The target was a nucleotidyltransferase family protein from an unclassified Meiothermus.

Target sequence: MEFLSEQKRAALAELCREYGVVRLEVFGSAARGHDFGPDSDVDLLVRFAAGVNLGPWLSRYFELKERLEALLGRRVDLITDGGQLKPRFLEAIRNDRVLLYGEQNQAVA

Starting binder sequence: QSPEEEREIIREGAFFQLYYMSRMRKRRAVPRLSGEEIERLARERARQFLSVIPQQRGLSEEEIDRLFPKLVKLMARMLRAFYRRLAAQ

Co-folded model of the target and the binder:
């Protein structure tokens, strides 16, 4: 991915650990590549560890978003996967999700 | 959810929306949006907010579905006021 070099991957992992992120994926145009332009936002899907505290007024959520923007050099649209996303949304992005950080799940039939 | 808890969540949603509006105000060129585009953006922001809050508050799907239209209405109203002020400059 052009917006995420090898050096930036290490910094991304550190940032994810600092904020209690257990899974981070890119989706949408940034994941597809072909309709991703120089001013396109990077769509990210984040899952936090159980019990993570995002601070008063979700301050740590916004802090993470801004640090991700600084790291990637692009505006970020940060969506939380807390298990409450609508099935239609999940289906719409099903084939356009790329793992950036987190454990690779074993395929189960 | 009590009416008081619902009002607190709606108020927190307003703060969530204010964050994004403050970021837009800092941009050199803020795009003008149609009424339809404002509604779409309001839905996107409400959806984003509701993806975060259940993890913090333990909301059920029924509670989320009840909150969504209220948040969209609030956030669209906030966006319309924001763009109205920009047009007056």
């Amino acid at each position: 991915m052009e917006f995420l070099s090898e050096q930036k991957r290490a910094a991304l992992a550190e940032l994810c650990r600092e904020y209690g992120v257990v899974r981070l994926e890119v989706f949408g145009s940034a994941a597809r590549g072909h309709d991703f332009g120089p001013d396109s936002d990077v769509d990210l899907l984040v899952r936090f560890a159980a019990g993570v505290n995002l601070g008063p007024w979700l301050s740590r959520y916004f802090e993470l978003k801004e640090r991700l923007e600084a790291l990637l050099g692009r505006r970020v649209d940060l969506i939380t996967d807390g298990g409450q996303l609508k099935p239609r949304f999940l289906e719409a992005i099903r084939n356009d999700r790329v793992l950036l950080y987190g454990e690779q799940n074993q395929a189960v039939a | 959810q009590s009416p008081e808890e619902e009002r607190e969540i709606i108020r927190e949603g307003a703060f969530f929306q204010l964050y994004y509006m403050s970021r837009m105000r800092k941009r050199r060129a803020v795009p003008r949006l149609s009424g339809e585009e404002i509604e779409r953006l309001a839905r996107e922001r409400a959806r984003q907010f509701l993806s975060v809050i259940p993890q913090q508050r333990g909301l059920s799907e029924e509670e989320i579905d009840r909150l969504f239209p209220k948040l969209v209405k609030l956030m669209a109203r906030m966006l319309r006021a924001f763009y109205r002020r920009l047009a007056a400059q």

All structures and binding outcomes described here were computational predictions, unsupported by experimental affinity measurements.

The first variant combined binder substitutions R23I, E61D and D65S and was predicted to impair binding relative to the starting design, which remained the baseline. R23, in helix 1, had formed salt bridges with target E66 and E69, while lying near target K65 and R75. In helix 3, D65 had paired with target K86, and E61 had no stable contact. The variant could not be placed reliably, so the loss of those charge pairs was only a possible explanation.

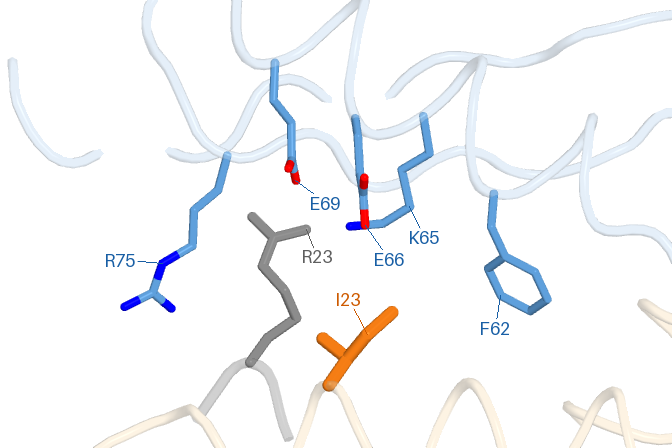
R23I near target K65, E66, E69 and R75, with the old side chain gray, the new one orange and target residues blue. The close-ups each come from a single predicted structure, whose polar contacts are dashed; the text follows the consensus of the predictions, so the two can differ.

R23K, F49Q and E61L together were predicted to be harmful and were discarded. Lysine kept the charge at position 23, but glutamine replaced a helix 2 ring that had rested against target L58. This may have weakened nonpolar packing, although the binding mode was uncertain and no substitution was isolated.

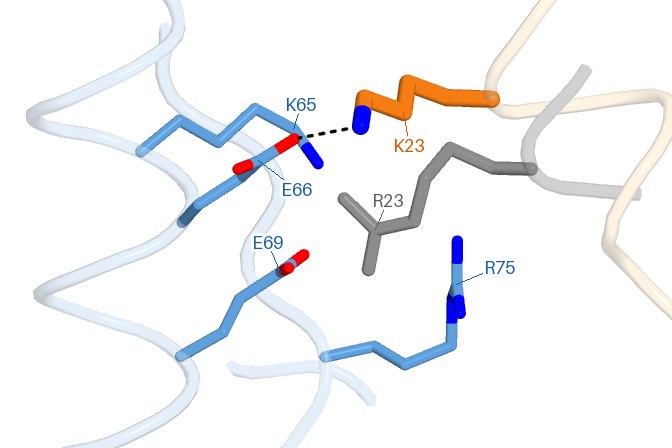
R23K beside target K65, E66, E69 and R75.

Pairing V52E with I64S was predicted to impair binding, leaving the baseline unchanged. Binder V52 had contacted target L58 and Y61, and I64, in helix 3, had lain against target Q84. No dependable arrangement emerged, and a charge facing the nonpolar target surface was one plausible cause.

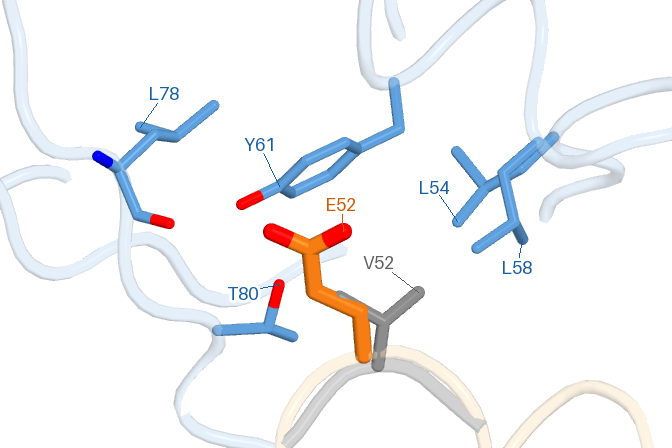
V52E laid onto the earlier design's pose, with target L54, L58, Y61, L78 and T80.

R23E with A29R was predicted to improve binding greatly and became the baseline. Reversing the charge at position 23 exchanged salt bridges to target E66 and E69 for one to target R75, although the glutamate now lay near those acids. Loop residue 29 made no lasting contact in either form. Binder Y19 gained a hydrogen bond to target K65, and binder Q55 one to the backbone of target A49. Glutamate may have suited the basic side of this mixed patch, but credit could not be divided between the substitutions.

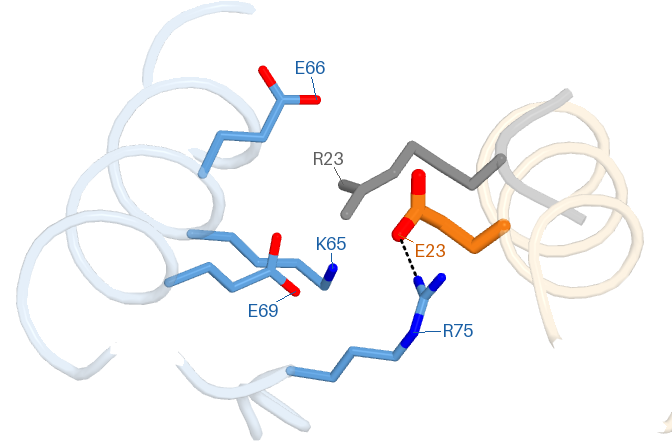
R23E among target K65, E66, E69 and R75.

F49R alone was predicted to be very harmful and was rejected. It replaced the ring against target L58 with a charged side chain, and the complex could no longer be modelled with confidence. Together with the earlier glutamine variant, this suggested a need for nonpolar packing here.

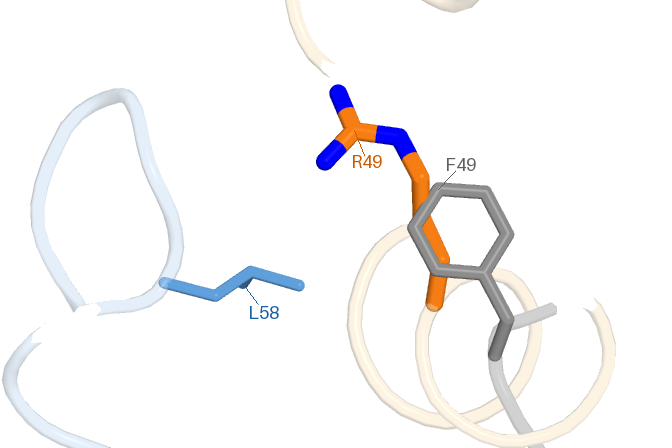
F49R next to target L58.

Q55F, in helix 2, was predicted to be helpful and was carried forward. The glutamine had hydrogen-bonded to the backbone of target F48 and A49, whereas the ring packed against target F48, T80, D81 and G82. Burying this surface apparently outweighed those bonds, as well as the loss of links from binder E23 to target R75 and from binder Q56 to the backbone of target V52.

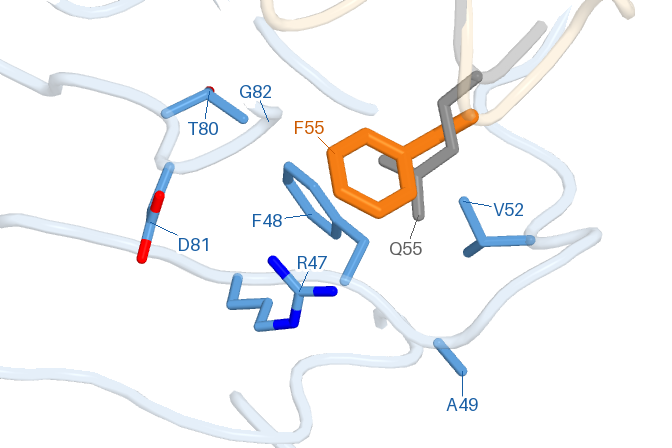
Q55F with target F48, A49, T80, D81 and G82.

For F15W with R47K, the prediction was strongly impaired binding, and the baseline stood. In helix 1, F15 had touched target W57 and F62, but tryptophan reached only W57. In helix 2, K47 no longer packed against target K86 as arginine had, yet remained near its positive charge. Either loss could have contributed.

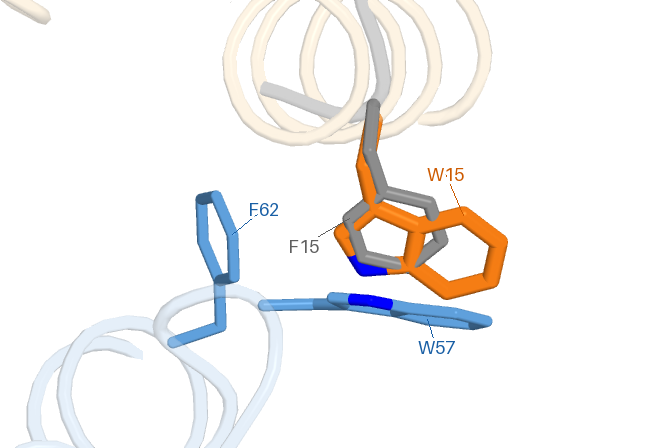
F15W beside target W57 and F62.

V52A by itself was predicted to be very harmful and was not kept. The valine had fitted against target L58, Y61 and T80, and the alanine variant had no reliable placement. The smaller side chain may have left too little packing in this background.

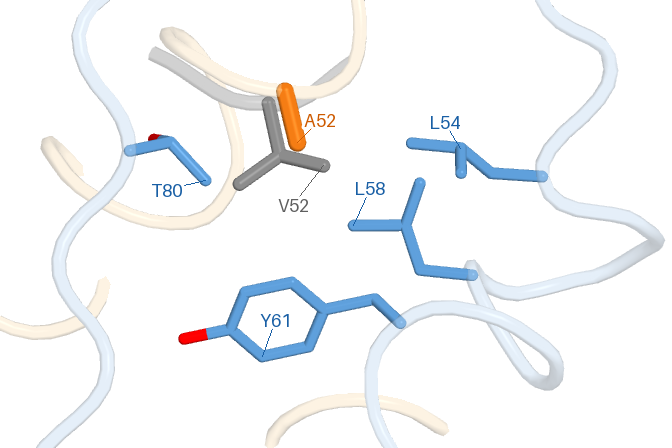
V52A facing target L54, L58, Y61 and T80.

E44K and P54A, both in helix 2, were together predicted to improve binding and entered the baseline. Neither original residue had a persistent contact. K44 formed a salt bridge with target D77, while A54 grazed target Q84. Binder R45 also paired with D77, and binder Q48 gained hydrogen bonds to D77 and the backbone of target L78, although binder Y20 lost contact with target F62. Better charge matching and a more regular helix without proline were both plausible contributors.

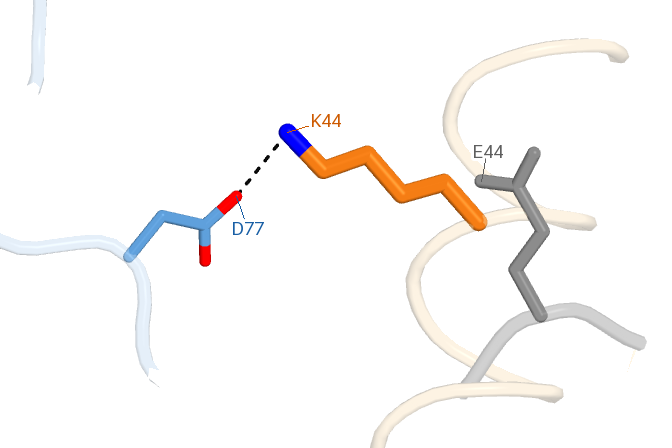
E44K near target D77.

I53M was predicted to be harmless but brought no clear gain, so isoleucine stayed. Both side chains lay against target L58, suggesting that this helix 2 position tolerated some variation in nonpolar shape.

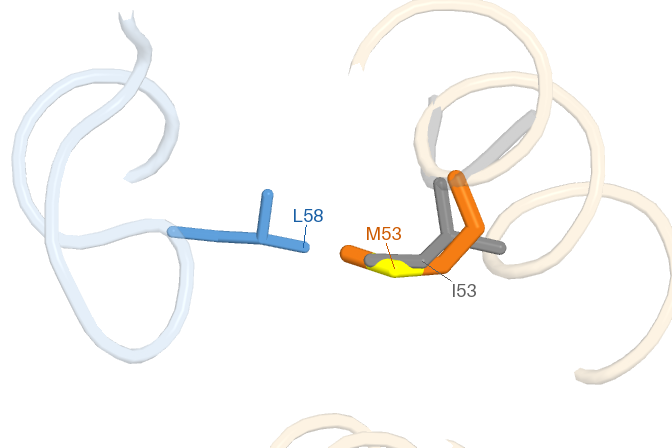
I53M beside target L58.

R25L with L33M was likewise predicted to leave binding about the same and was not adopted. Neither position, in helix 1 and the following loop respectively, engaged the target consistently before or after substitution.

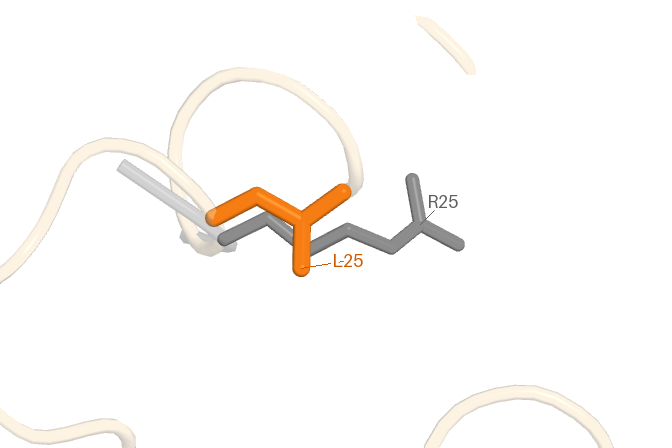
R25L, with no target residue close enough to be drawn.

The variant carrying E23V and L59H was predicted to impair binding severely and was dropped. Valine removed a like charge near target E69 and made no stable contact, while loop residue 59 only brushed target Q84 in either form. These local contacts did not explain the result. Elsewhere, binder I53 left target L58, binder Q56 lost its bond to the backbone of target L54, and binder F55 shifted from target V52 toward G82, suggesting a disturbed fit along helix 2.

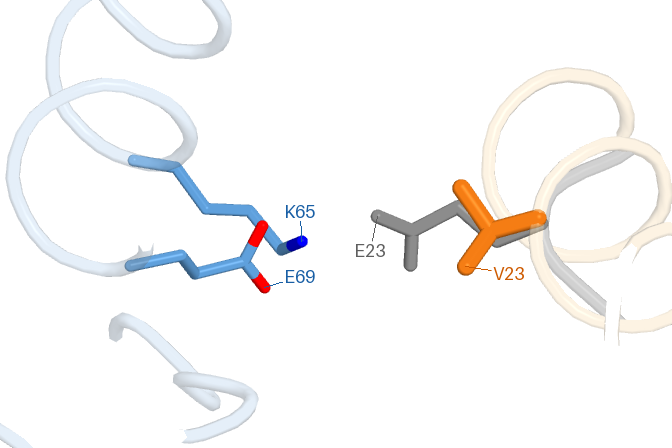
E23V with target K65 and E69.

Combining R27Q and Q56F was also predicted to be very harmful, and the baseline was retained. At loop position 27, glutamine replaced a like-charge contact with target R75 by a hydrogen bond. F56 packed against target F48, V52 and L54, but could not reproduce glutamine's bonds to the backbone of target L54 and G55. Binder F55 lost target V52 and L54 while gaining G82, so the adjacent rings may have competed for one surface.

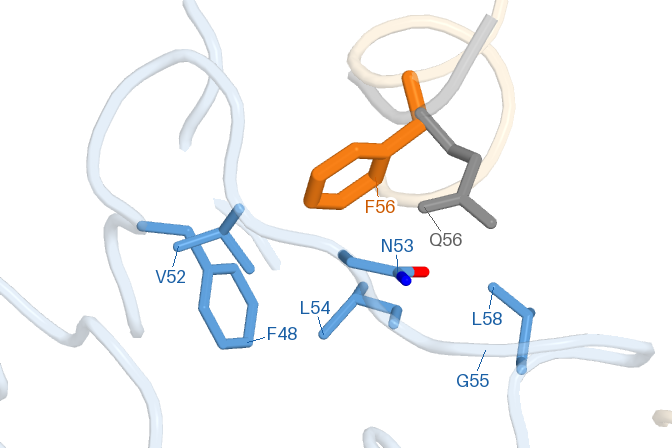
Q56F among target F48, V52, N53, L54, G55 and L58.

R47T, V52A and I64V were jointly predicted to be helpful and formed the new baseline. T47 packed against target I79, whereas arginine had only skimmed target K86. A52 kept target L58 and Y61 but lost T80, and V64 still met target Q84. Binder K44 added a salt bridge to target D43 and binder Y20 a hydrogen bond to target D77, while binder Q48 lost its bond to target L78. Because V52A alone had been predicted to be very harmful, its effect appeared to depend on context, perhaps on the accompanying substitutions or the earlier E44K and P54A.

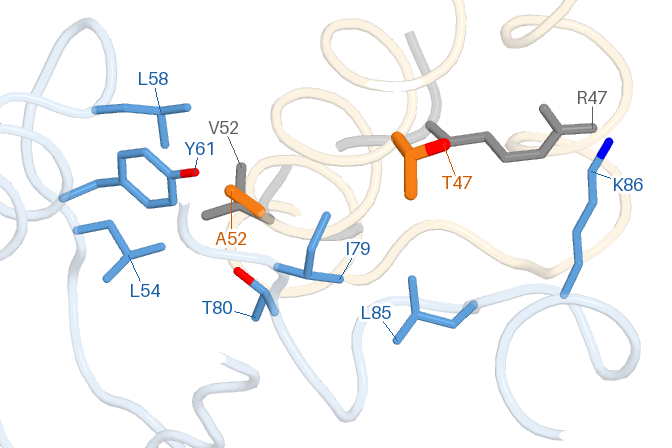
V52A and R47T with target L58, Y61, I79, T80 and K86.

E12D, R27H and L50K together were predicted to impair binding and were set aside. In helix 1, the shorter D12 scarcely reached target W57, against which glutamate had packed. H27 hydrogen-bonded to target R75, and K50, in helix 2, made only glancing contacts with target G83, Q84 and K86. Binder E61 gained a salt bridge to target K86, but this apparently did not offset the loss of contacts from binder Y20 and Q48 to target D77 and from binder T47 to target I79.

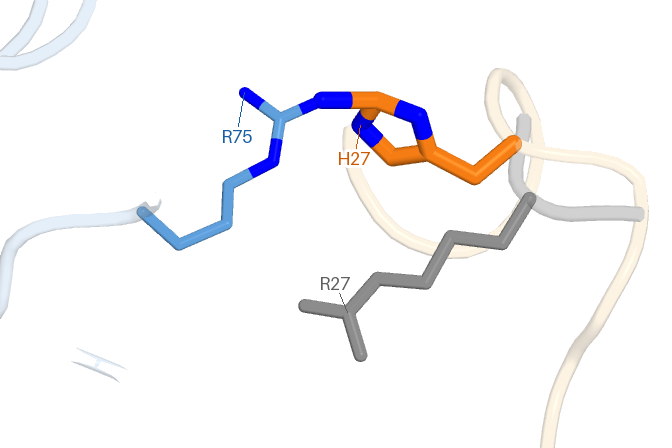
R27H beside target R75.

Y19H with F55Q was predicted to be harmful and was not retained. H19 still touched target F62 but lacked tyrosine's packing on target K65 and hydrogen bond to target E66. Q55 kept target F48 but lost the ring's contacts with target V52, L54 and T80. The same contacts with target D77 and I79 were lost again, despite a new salt bridge from binder E23 to target K65. The result agreed with the earlier preference for phenylalanine at position 55, without isolating it.

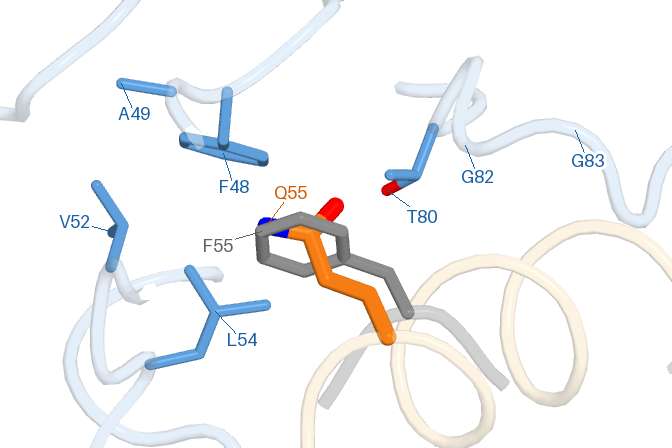
F55Q with target F48, V52, L54 and T80.

The best design carried R23E, A29R, E44K, R47T, V52A, P54A, Q55F and I64V. It was predicted to bind far better than the starting design, with a confidently modelled interface.

Final binder sequence: QSPEEEREIIREGAFFQLYYMSEMRKRRRVPRLSGEEIERLARKRATQFLSAIAFQRGLSEEEVDRLFPKLVKLMARMLRAFYRRLAAQ

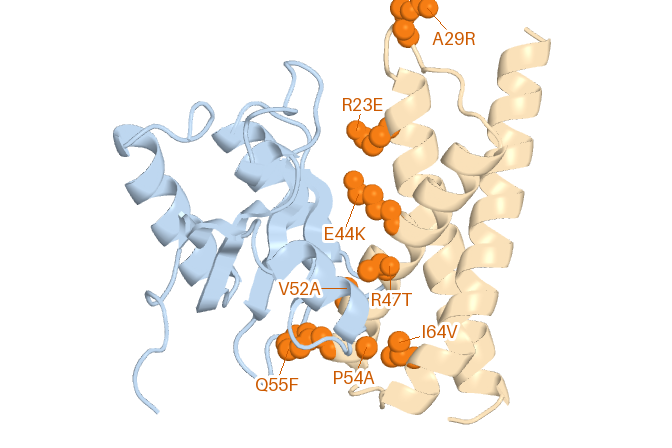
The final complex, with the target pale blue, the binder pale orange and side chains differing from the start shown as orange spheres.

Overall, the predictions favored nonpolar coverage of target W57, L58, Y61 and F62, supplied by binder F15, F16, Y19, F49 and I53 and by a small nonpolar residue at position 52 whose best size depended on context. They favored an aromatic ring at binder position 55 against target F48, V52, L54 and T80, with Q56 bonding to the neighboring backbone. Target D77 and D43 were best matched by basic and hydrogen-bonding side chains, with binder K44 reaching both and Y20, R45 and Q48 meeting D77, while T47 covered target I79. Glutamate was retained at binder position 23 despite having no steady final contact. The predictions argued against polar or charged residues at binder positions 49 and 52 and, less directly, against larger rings at 15 and 56 or relieving a like-charge contact at the expense of the surrounding fit.